# Side-chain swaps in a minibinder against a DUF952 protein

Target, a DUF952 domain-containing protein from Dothideomycetes: MAEHNYYYKILDAAPAQPLPDTLPLSDLDKKDGFIHLSTAQQTPVTADLFFSQCSKLWLLKIRVKDLDGEIRFVPELPGCPHVHDSNKGLGNGNIESIIIAEKHGGPSWKAVTELATLQD

Starting minibinder, 91 residues: MSMRERIRSIIRRLVRIIRRGVSERSRKEAYEIMDELVKLARKERQDRLLKLSEELEEEVKESYRRGDFKRTRKLLEDTVMVLNIFLAFGR

Here is the predicted structure of the unmutated complex.
Amino acid sequence: MAEHNYYYKILDAAPAQPLPDTLPLSDLDKKDGFIHLSTAQQTPVTADLFFSQCSKLWLLKIRVKDLDGEIRFVPELPGCPHVHDSNKGLGNGNIESIIIAEKHGGPSWKAVTELATLQD
Amino acid sequence: MSMRERIRSIIRRLVRIIRRGVSERSRKEAYEIMDELVKLARKERQDRLLKLSEELEEEVKESYRRGDFKRTRKLLEDTVMVLNIFLAFGR
Repeated sequence: MAEHNYYYKILDAAPAQPLPDTLPLSDLDKKDGFIHLSTAQQTPVTADLFFSQCSKLWLLKIRVKDLDGEIRFVPELPGCPHVHDSNKGLGNGNIESIIIAEKHGGPSWKAVTELATLQD
Repeated sequence: MSMRERIRSIIRRLVRIIRRGVSERSRKEAYEIMDELVKLARKERQDRLLKLSEELEEEVKESYRRGDFKRTRKLLEDTVMVLNIFLAFGR
């Protein structure tokens, strides 16, 4: 049983609306061969490490129970969730909502309310 | 040794401190590890990791100076989390 009800995918561009059955893989996901997700706690850190230059982000709130494939964590504490061997990918079947976050010139994504209040 | 291998080594050493229990006995080793992380991030020109690592280093040192080992433990755990995320998404 998964410890979390939700994982998050960070996008720097608005996803297609209406959401397709399967969104395009990110370049990183294509290269690595699995889908990179984040827990609620990890998402602000990931945003600050890799999306610091963006002023606006779209967070896909993913229902863990509706993911196909195998969820693996990097073995050290705490680990990031990776989804291996997914046939469906991410799409309208597992995305509960899209959260829009704006930094408004602030110092970090950690301070942005939408990121600070994410749910697991 | 590659940057990634050095980061994994830093993670293992921080986890060891956390598992043994954070106390005054761990101050010297924790300071050495945090210094090493900051120097590595600077050498490898990882500006975002450097910024986060410098903030964490200052807070770790302050928590040790106050003897606030519960906070110290949390800060070391946060450092491990930052590094795991860096490895998961970085090249």

The site centers on a helical stretch of the target carrying Gln42, Val45, Thr46, Leu49 and Phe50, bordered by Leu28 and the loop residues His36, Ser52, Pro78 and Cys80. The binder meets it with helices 3 and 4.

All structures and outcomes here come from computation, with no affinity measured. Each trial is compared with the baseline, the best design up to that point.

## Trial 1: R48K, I85Q, F86L

Binder Arg48, in helix 3, contacts target Leu49 and Ser52. In helix 4, Ile85 nestles among target Gln42, Val45, Thr46, Leu49 and Cys80, while Phe86 grazes target Leu49 and Phe50. The swaps are predicted to weaken binding greatly, and no reliable bound structure emerges. Polar glutamine in a largely nonpolar spot is a plausible cause, though it is not tested alone.

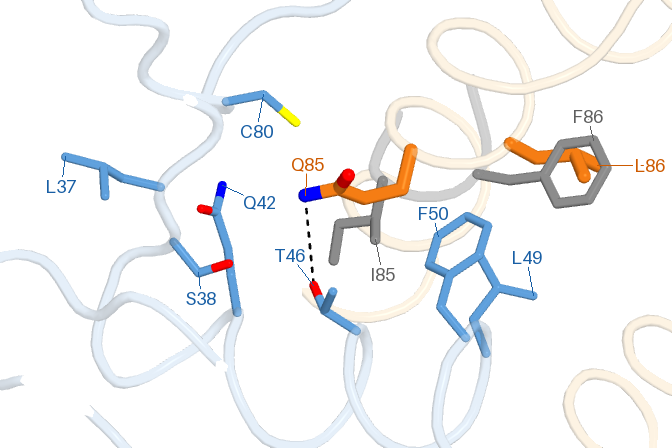
I85Q and F86L near target Thr46, Leu49 and Phe50, with old side chains gray, new ones orange and target residues blue. The close-ups each come from a single predicted structure, whose polar contacts are dashed; the description keeps to bonds found in a majority of the models.

## Trial 2: R48N

Binder Arg48 lies against target Leu49 and hydrogen-bonds to target Ser52. With asparagine, predicted affinity is higher. Asn48 keeps both interactions and adds a hydrogen bond to the target's Leu49 backbone. A neutral amide may suit this spot better than a long cation. R48N enters the baseline.

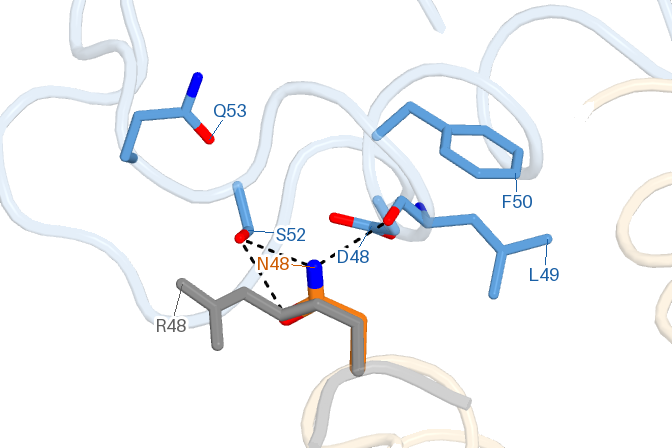
R48N beside target Leu49 and Ser52.

## Trial 3: N84F

In binder helix 4, Asn84 touches target Pro75 and hydrogen-bonds to the target's Leu77 backbone. The swap is expected to reduce affinity. Phe84 rests on target Pro78 instead, and its large nonpolar ring probably fits this loop's backbone poorly.

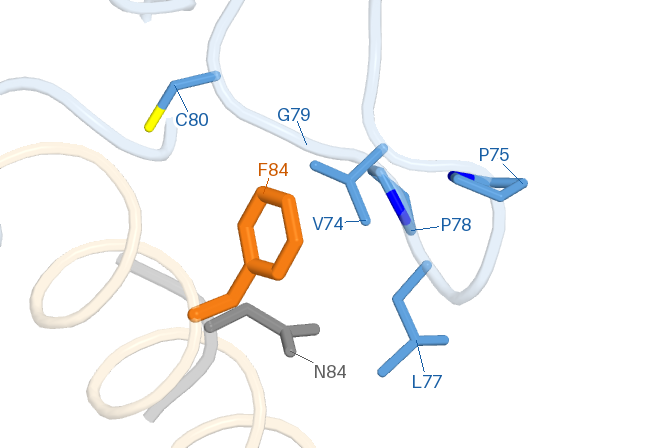
N84F beside target Pro75, Leu77 and Pro78.

## Trial 4: K51M

Binder Lys51, in helix 3, hydrogen-bonds to the backbone of target Pro107. Predicted affinity hardly moves, so the baseline stands. Met51 finds no lasting partner, while binder Met81 gains contact with target Pro78. The lysine's bond appears dispensable.

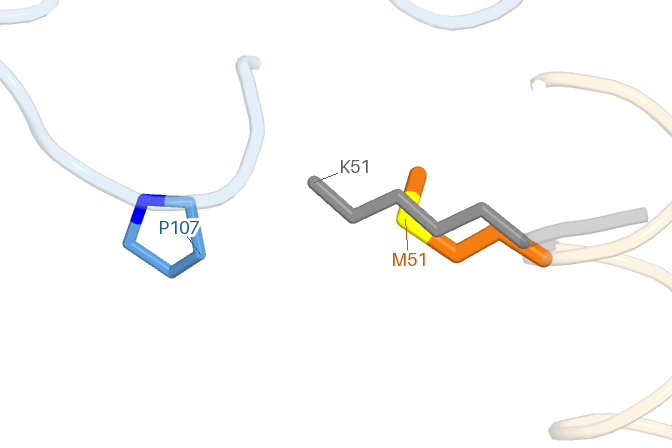
K51M near target Pro107.

## Trial 5: N48R, N84S, G90R

Binder Asn48 bonds to target Leu49 and Ser52, Asn84 bonds to target Leu77, and Gly90, in the terminal loop, skims target Phe50. The combination is computed to be unfavorable. Arg48 loses the hydrogen bonds, although Ser84 bonds to the target backbone at Leu77 and Pro78 and Arg90 leans on target Phe50. Undoing R48N likely explains part of the loss.

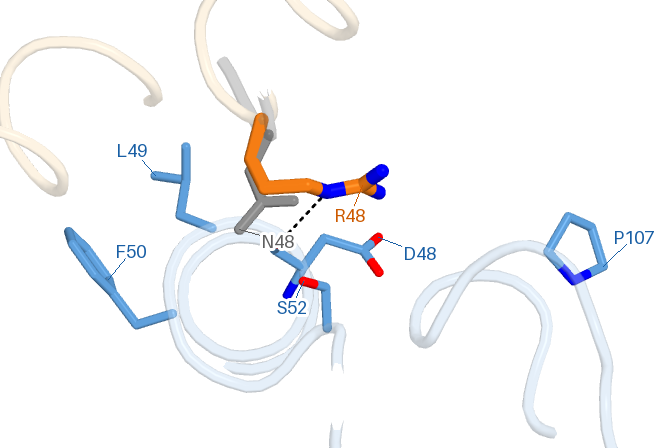
N48R beside target Leu49 and Ser52.

## Trial 6: L49V

The binder's Leu49, in helix 3, meets the target's own Leu49. Shortening it leaves predicted binding about the same, and the swap is not kept. Valine scarcely reaches that partner, suggesting the contact contributes little.

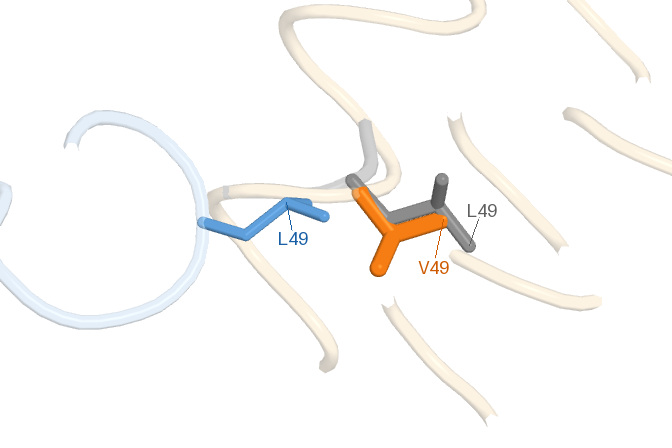
Binder L49V opposite target Leu49.

## Trial 7: N48D, L52V, N84S

Binder Asn48 and Asn84 both bond to the target backbone, and Leu52, in helix 3, covers target Asp48 and Leu49. Predicted affinity is lower. Both backbone bonds disappear, Val52 makes only slight contact, and binder Ile85 and Ala88 leave target Cys80. These losses may outweigh a new salt bridge from binder Arg8 to target Glu76.

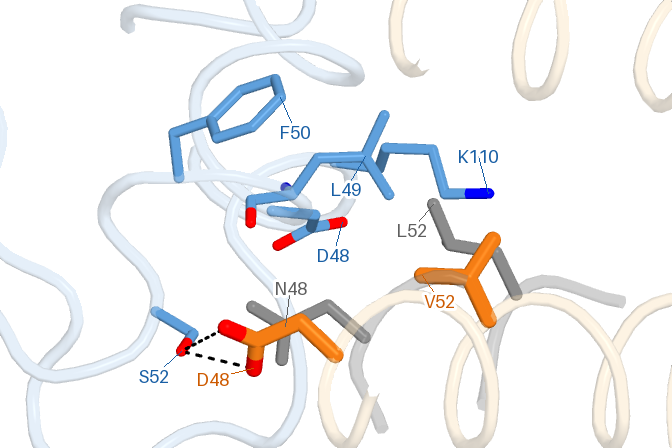
N48D and L52V near target Asp48, Leu49 and Ser52.

## Trial 8: I85W

Binder Ile85 fills the space between the target's central helix and Cys80. Tryptophan is expected to reduce affinity sharply. The binder can no longer be placed with confidence, presumably because the indole is too large for that space.

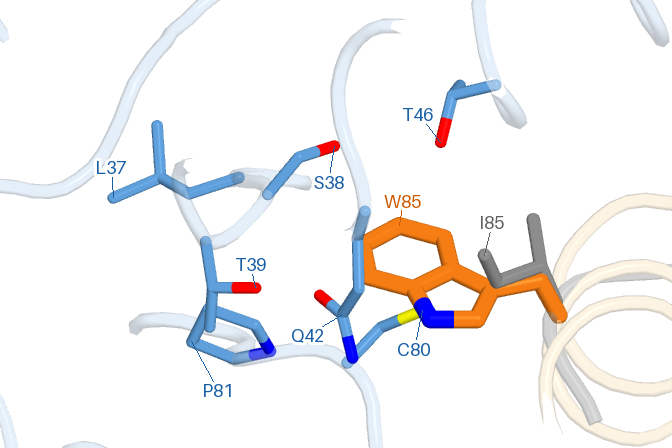
I85W, overlaid on the baseline's pose, near target Gln42, Thr46 and Cys80.

## Trial 9: L49A, L52F, F89L

Binder Leu49 and Leu52 both touch target Leu49, while Phe89, in helix 4, occupies a pocket of target Leu28, His36, Thr46, Phe50 and Cys80. Together the swaps are computed to be strongly unfavorable. Phe52 extends to target Val45 and Lys110, but the latter's salt bridge with binder Glu55 breaks. Ala49 nearly loses contact, and Leu89 misses target Leu28 and Cys80. An underfilled pocket is one likely contributor.

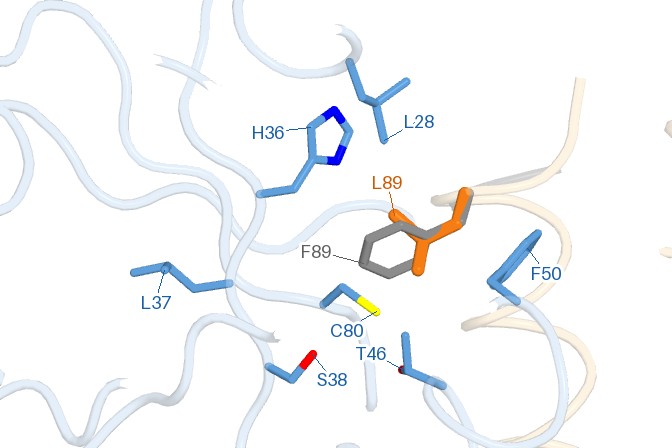
F89L among target Leu28, His36, Phe50 and Cys80.

## Trial 10: N48R, E55L, I85T

Binder Asn48 bonds to target Leu49 and Ser52, Glu55 in helix 3 pairs with target Lys110, and Ile85 sits mid-site. Predicted affinity is far lower. Arg48 turns to target Gln53 and the salt bridge is gone. Thr85 hydrogen-bonds to target Gln42 but gives up target Val45, Thr46 and Cys80. Poorer central packing probably compounds the other losses.

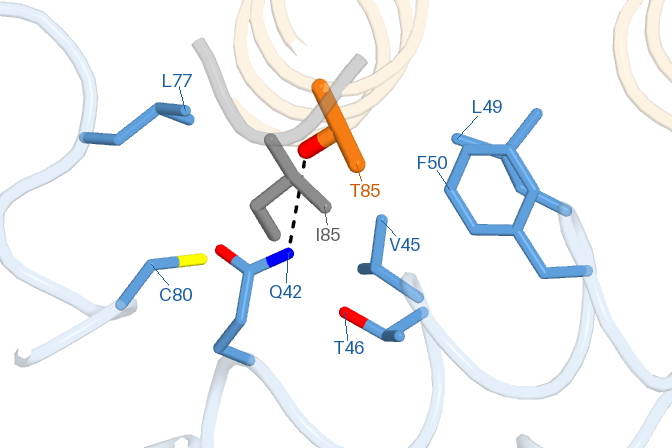
I85T among target Gln42, Val45, Leu49 and Phe50.

## Trial 11: N48Q

Binder Asn48 hydrogen-bonds to the target's Ser52 and Leu49 backbone. Glutamine is computed to be roughly neutral, and asparagine stays. Gln48 touches both residues without those bonds, so the advantage over arginine may owe more to charge or size than to hydrogen bonding.

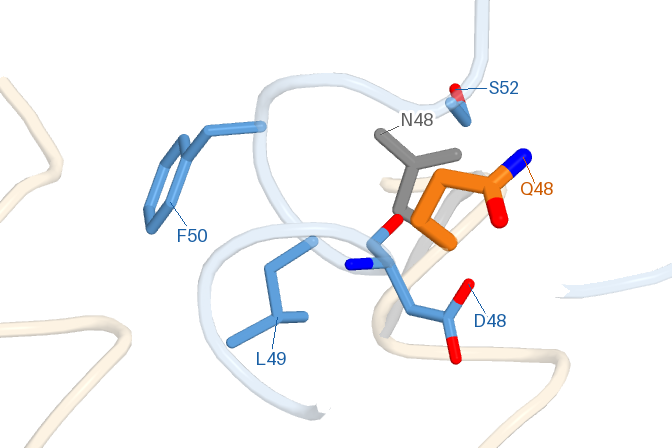
N48Q beside target Leu49 and Ser52.

## Trial 12: V82F

Binder Val82, in helix 4, rests on target Val45. This swap is predicted to weaken binding. Phe82 also reaches target Leu49, which loses its contact with binder Leu49. The rigid ring may crowd this part of the interface.

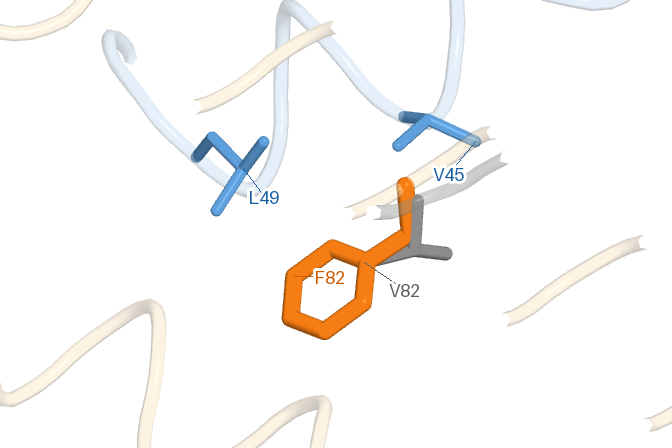
V82F against target Val45 and Leu49.

## Trial 13: L52E, V82F, R91E

Binder Leu52 covers target Asp48 and Leu49, Val82 meets target Val45, and the terminal Arg91 brushes target Leu28 and Lys31. The set is expected to reduce affinity. Glu52 takes over target Lys110 from binder Glu55 but sits near the negative target Asp48, while Glu91 makes little contact. Repulsion plausibly adds to the cost of Phe82.

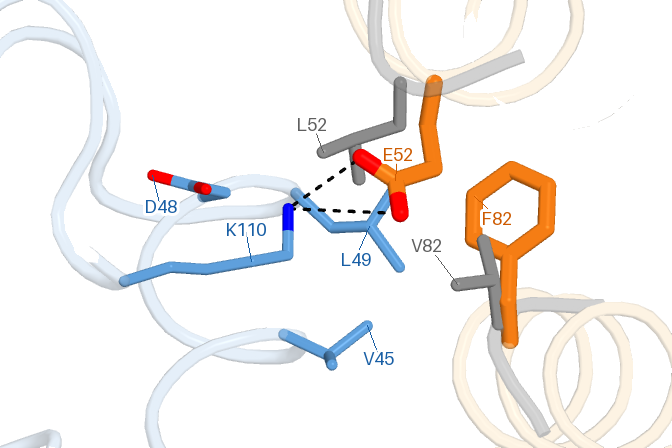
L52E and V82F near target Val45, Asp48, Leu49 and Lys110.

## Trial 14: I85H, F86W, F89Q

Binder Ile85 and Phe86 share target Leu49, and Phe89 fills the pocket by target Phe50. Predicted binding is much weaker, with no dependable pose to inspect. Making two well-packed hydrophobic positions polar probably undermines the core, though the added bulk of Trp86 could also matter.

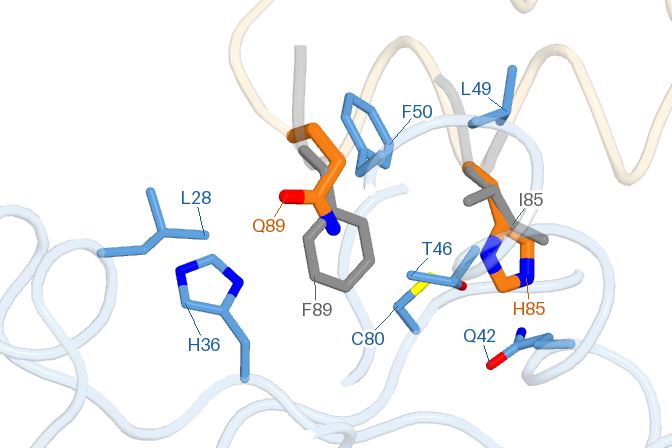
I85H and F89Q, overlaid on the baseline's pose, near target His36, Thr46 and Phe50.

## Trial 15: N48R, E55W, F89Y

Binder Asn48 bonds to target Leu49 and Ser52, Glu55 pairs with target Lys110, and Phe89 sits in its pocket. These swaps are computed to be highly unfavorable. Helix 3 loses the salt bridge, its bonds to the target backbone and some packing. Tyr89 keeps the pocket contacts except target Cys80. Its hydroxyl may fit badly, but that effect cannot be separated from the others.

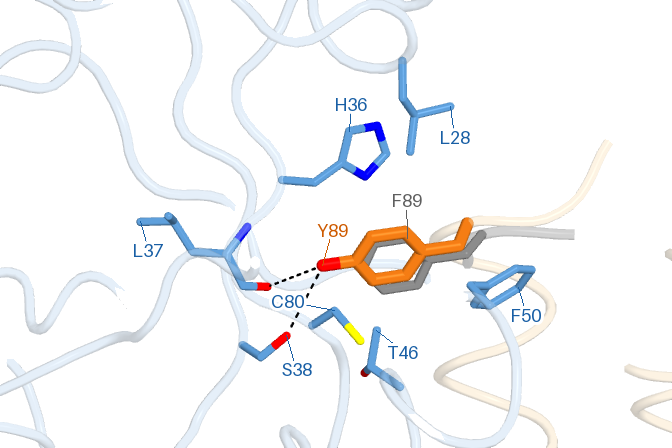
F89Y among target Leu28, His36, Thr46 and Phe50.

## Trial 16: E55L, A88V, F89S

Binder Glu55 pairs with target Lys110, while Ala88, in helix 4, and the pocket residue Phe89 both touch target Cys80. Predicted affinity drops. Leu55 has no stable contact, Val88 meets target Val74, and Ser89 retains only target Phe50. Emptying the pocket is a likely factor.

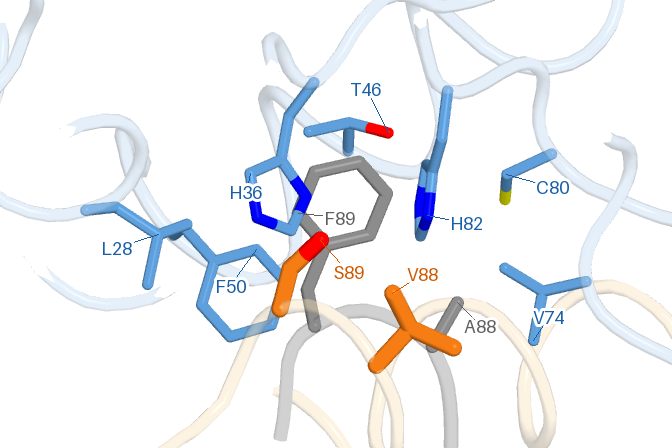
F89S and A88V near target Phe50, Val74 and Cys80.

## Trial 17: G90R

Binder Gly90 only skims target Phe50. Expected affinity is essentially unchanged, and glycine stays. Arg90 forms no persistent contact, as would fit a position facing solvent.

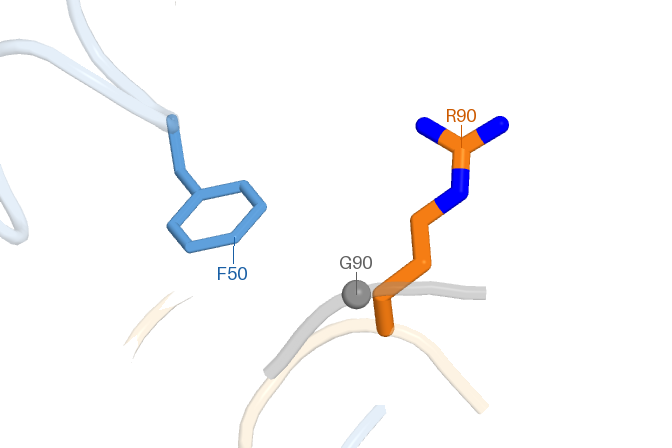
G90R near target Phe50.

## Trial 18: D78N, V82L, A88D

Along binder helix 4, Asp78 has no regular target partner, Val82 touches target Val45, and Ala88 touches target Cys80. The trio is predicted to strengthen binding greatly. Asn78 grazes target Gln41, and Leu82 spans target Val45 and Leu49, perhaps fitting more flexibly than phenylalanine. Asp88 keeps the Cys80 contact and hydrogen-bonds to target His36 and His82, good partners for a carboxylate. Both packing and polar pairing may help, but no swap is tested alone. All three enter the baseline.

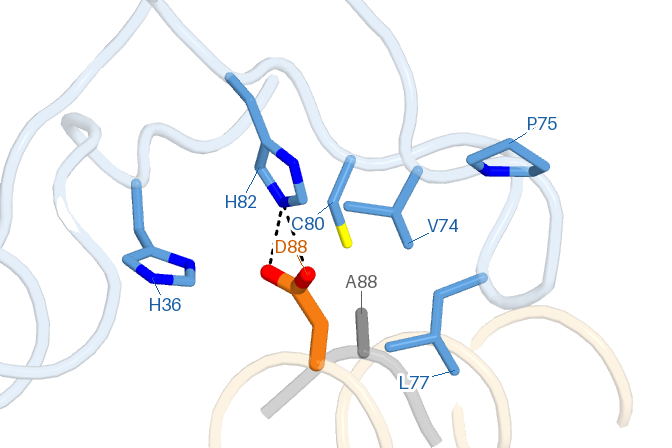
A88D beside target His36, Cys80 and His82.

## The design with R48N, D78N, V82L and A88D

Best design overall, from trial 18: MSMRERIRSIIRRLVRIIRRGVSERSRKEAYEIMDELVKLARKERQDNLLKLSEELEEEVKESYRRGDFKRTRKLLENTVMLLNIFLDFGR

Its interface is modelled with confidence, and its predicted affinity is far higher than that of the start.

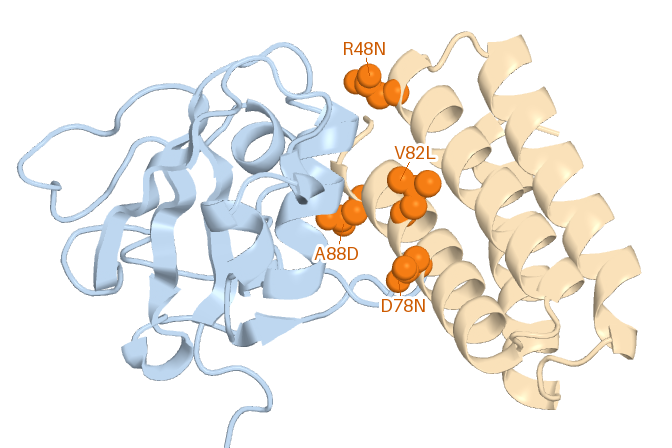
The final complex, with the target pale blue, the binder pale orange and side chains that differ from the start as orange spheres.

## What this target wants from a binder

The predictions favor a hydrophobic core on binder helix 4, with isoleucine at 85 against the target's central helix and phenylalanine at 89 in the neighboring pocket. Every variant altering either has lower predicted affinity, although only I85W is a single swap. The best combination adds leucine at 82, over target Val45 and Leu49, and aspartate at 88, facing target His36 and His82.

Around that core, the predictions favor a neutral amide at binder position 48 and asparagine over phenylalanine at 84. With less direct support, they favor keeping binder Leu52 on target Leu49 and binder Glu55 opposite target Lys110. Binder positions 49, 51 and 90 tolerate the single swaps tried.

In the binder, they argue against arginine at 48 and bulky aromatics at 82, 84 or 85. Combined swaps also caution against polar residues at 85, smaller or more polar ones at 89, and a negative charge at 52 beside target Asp48.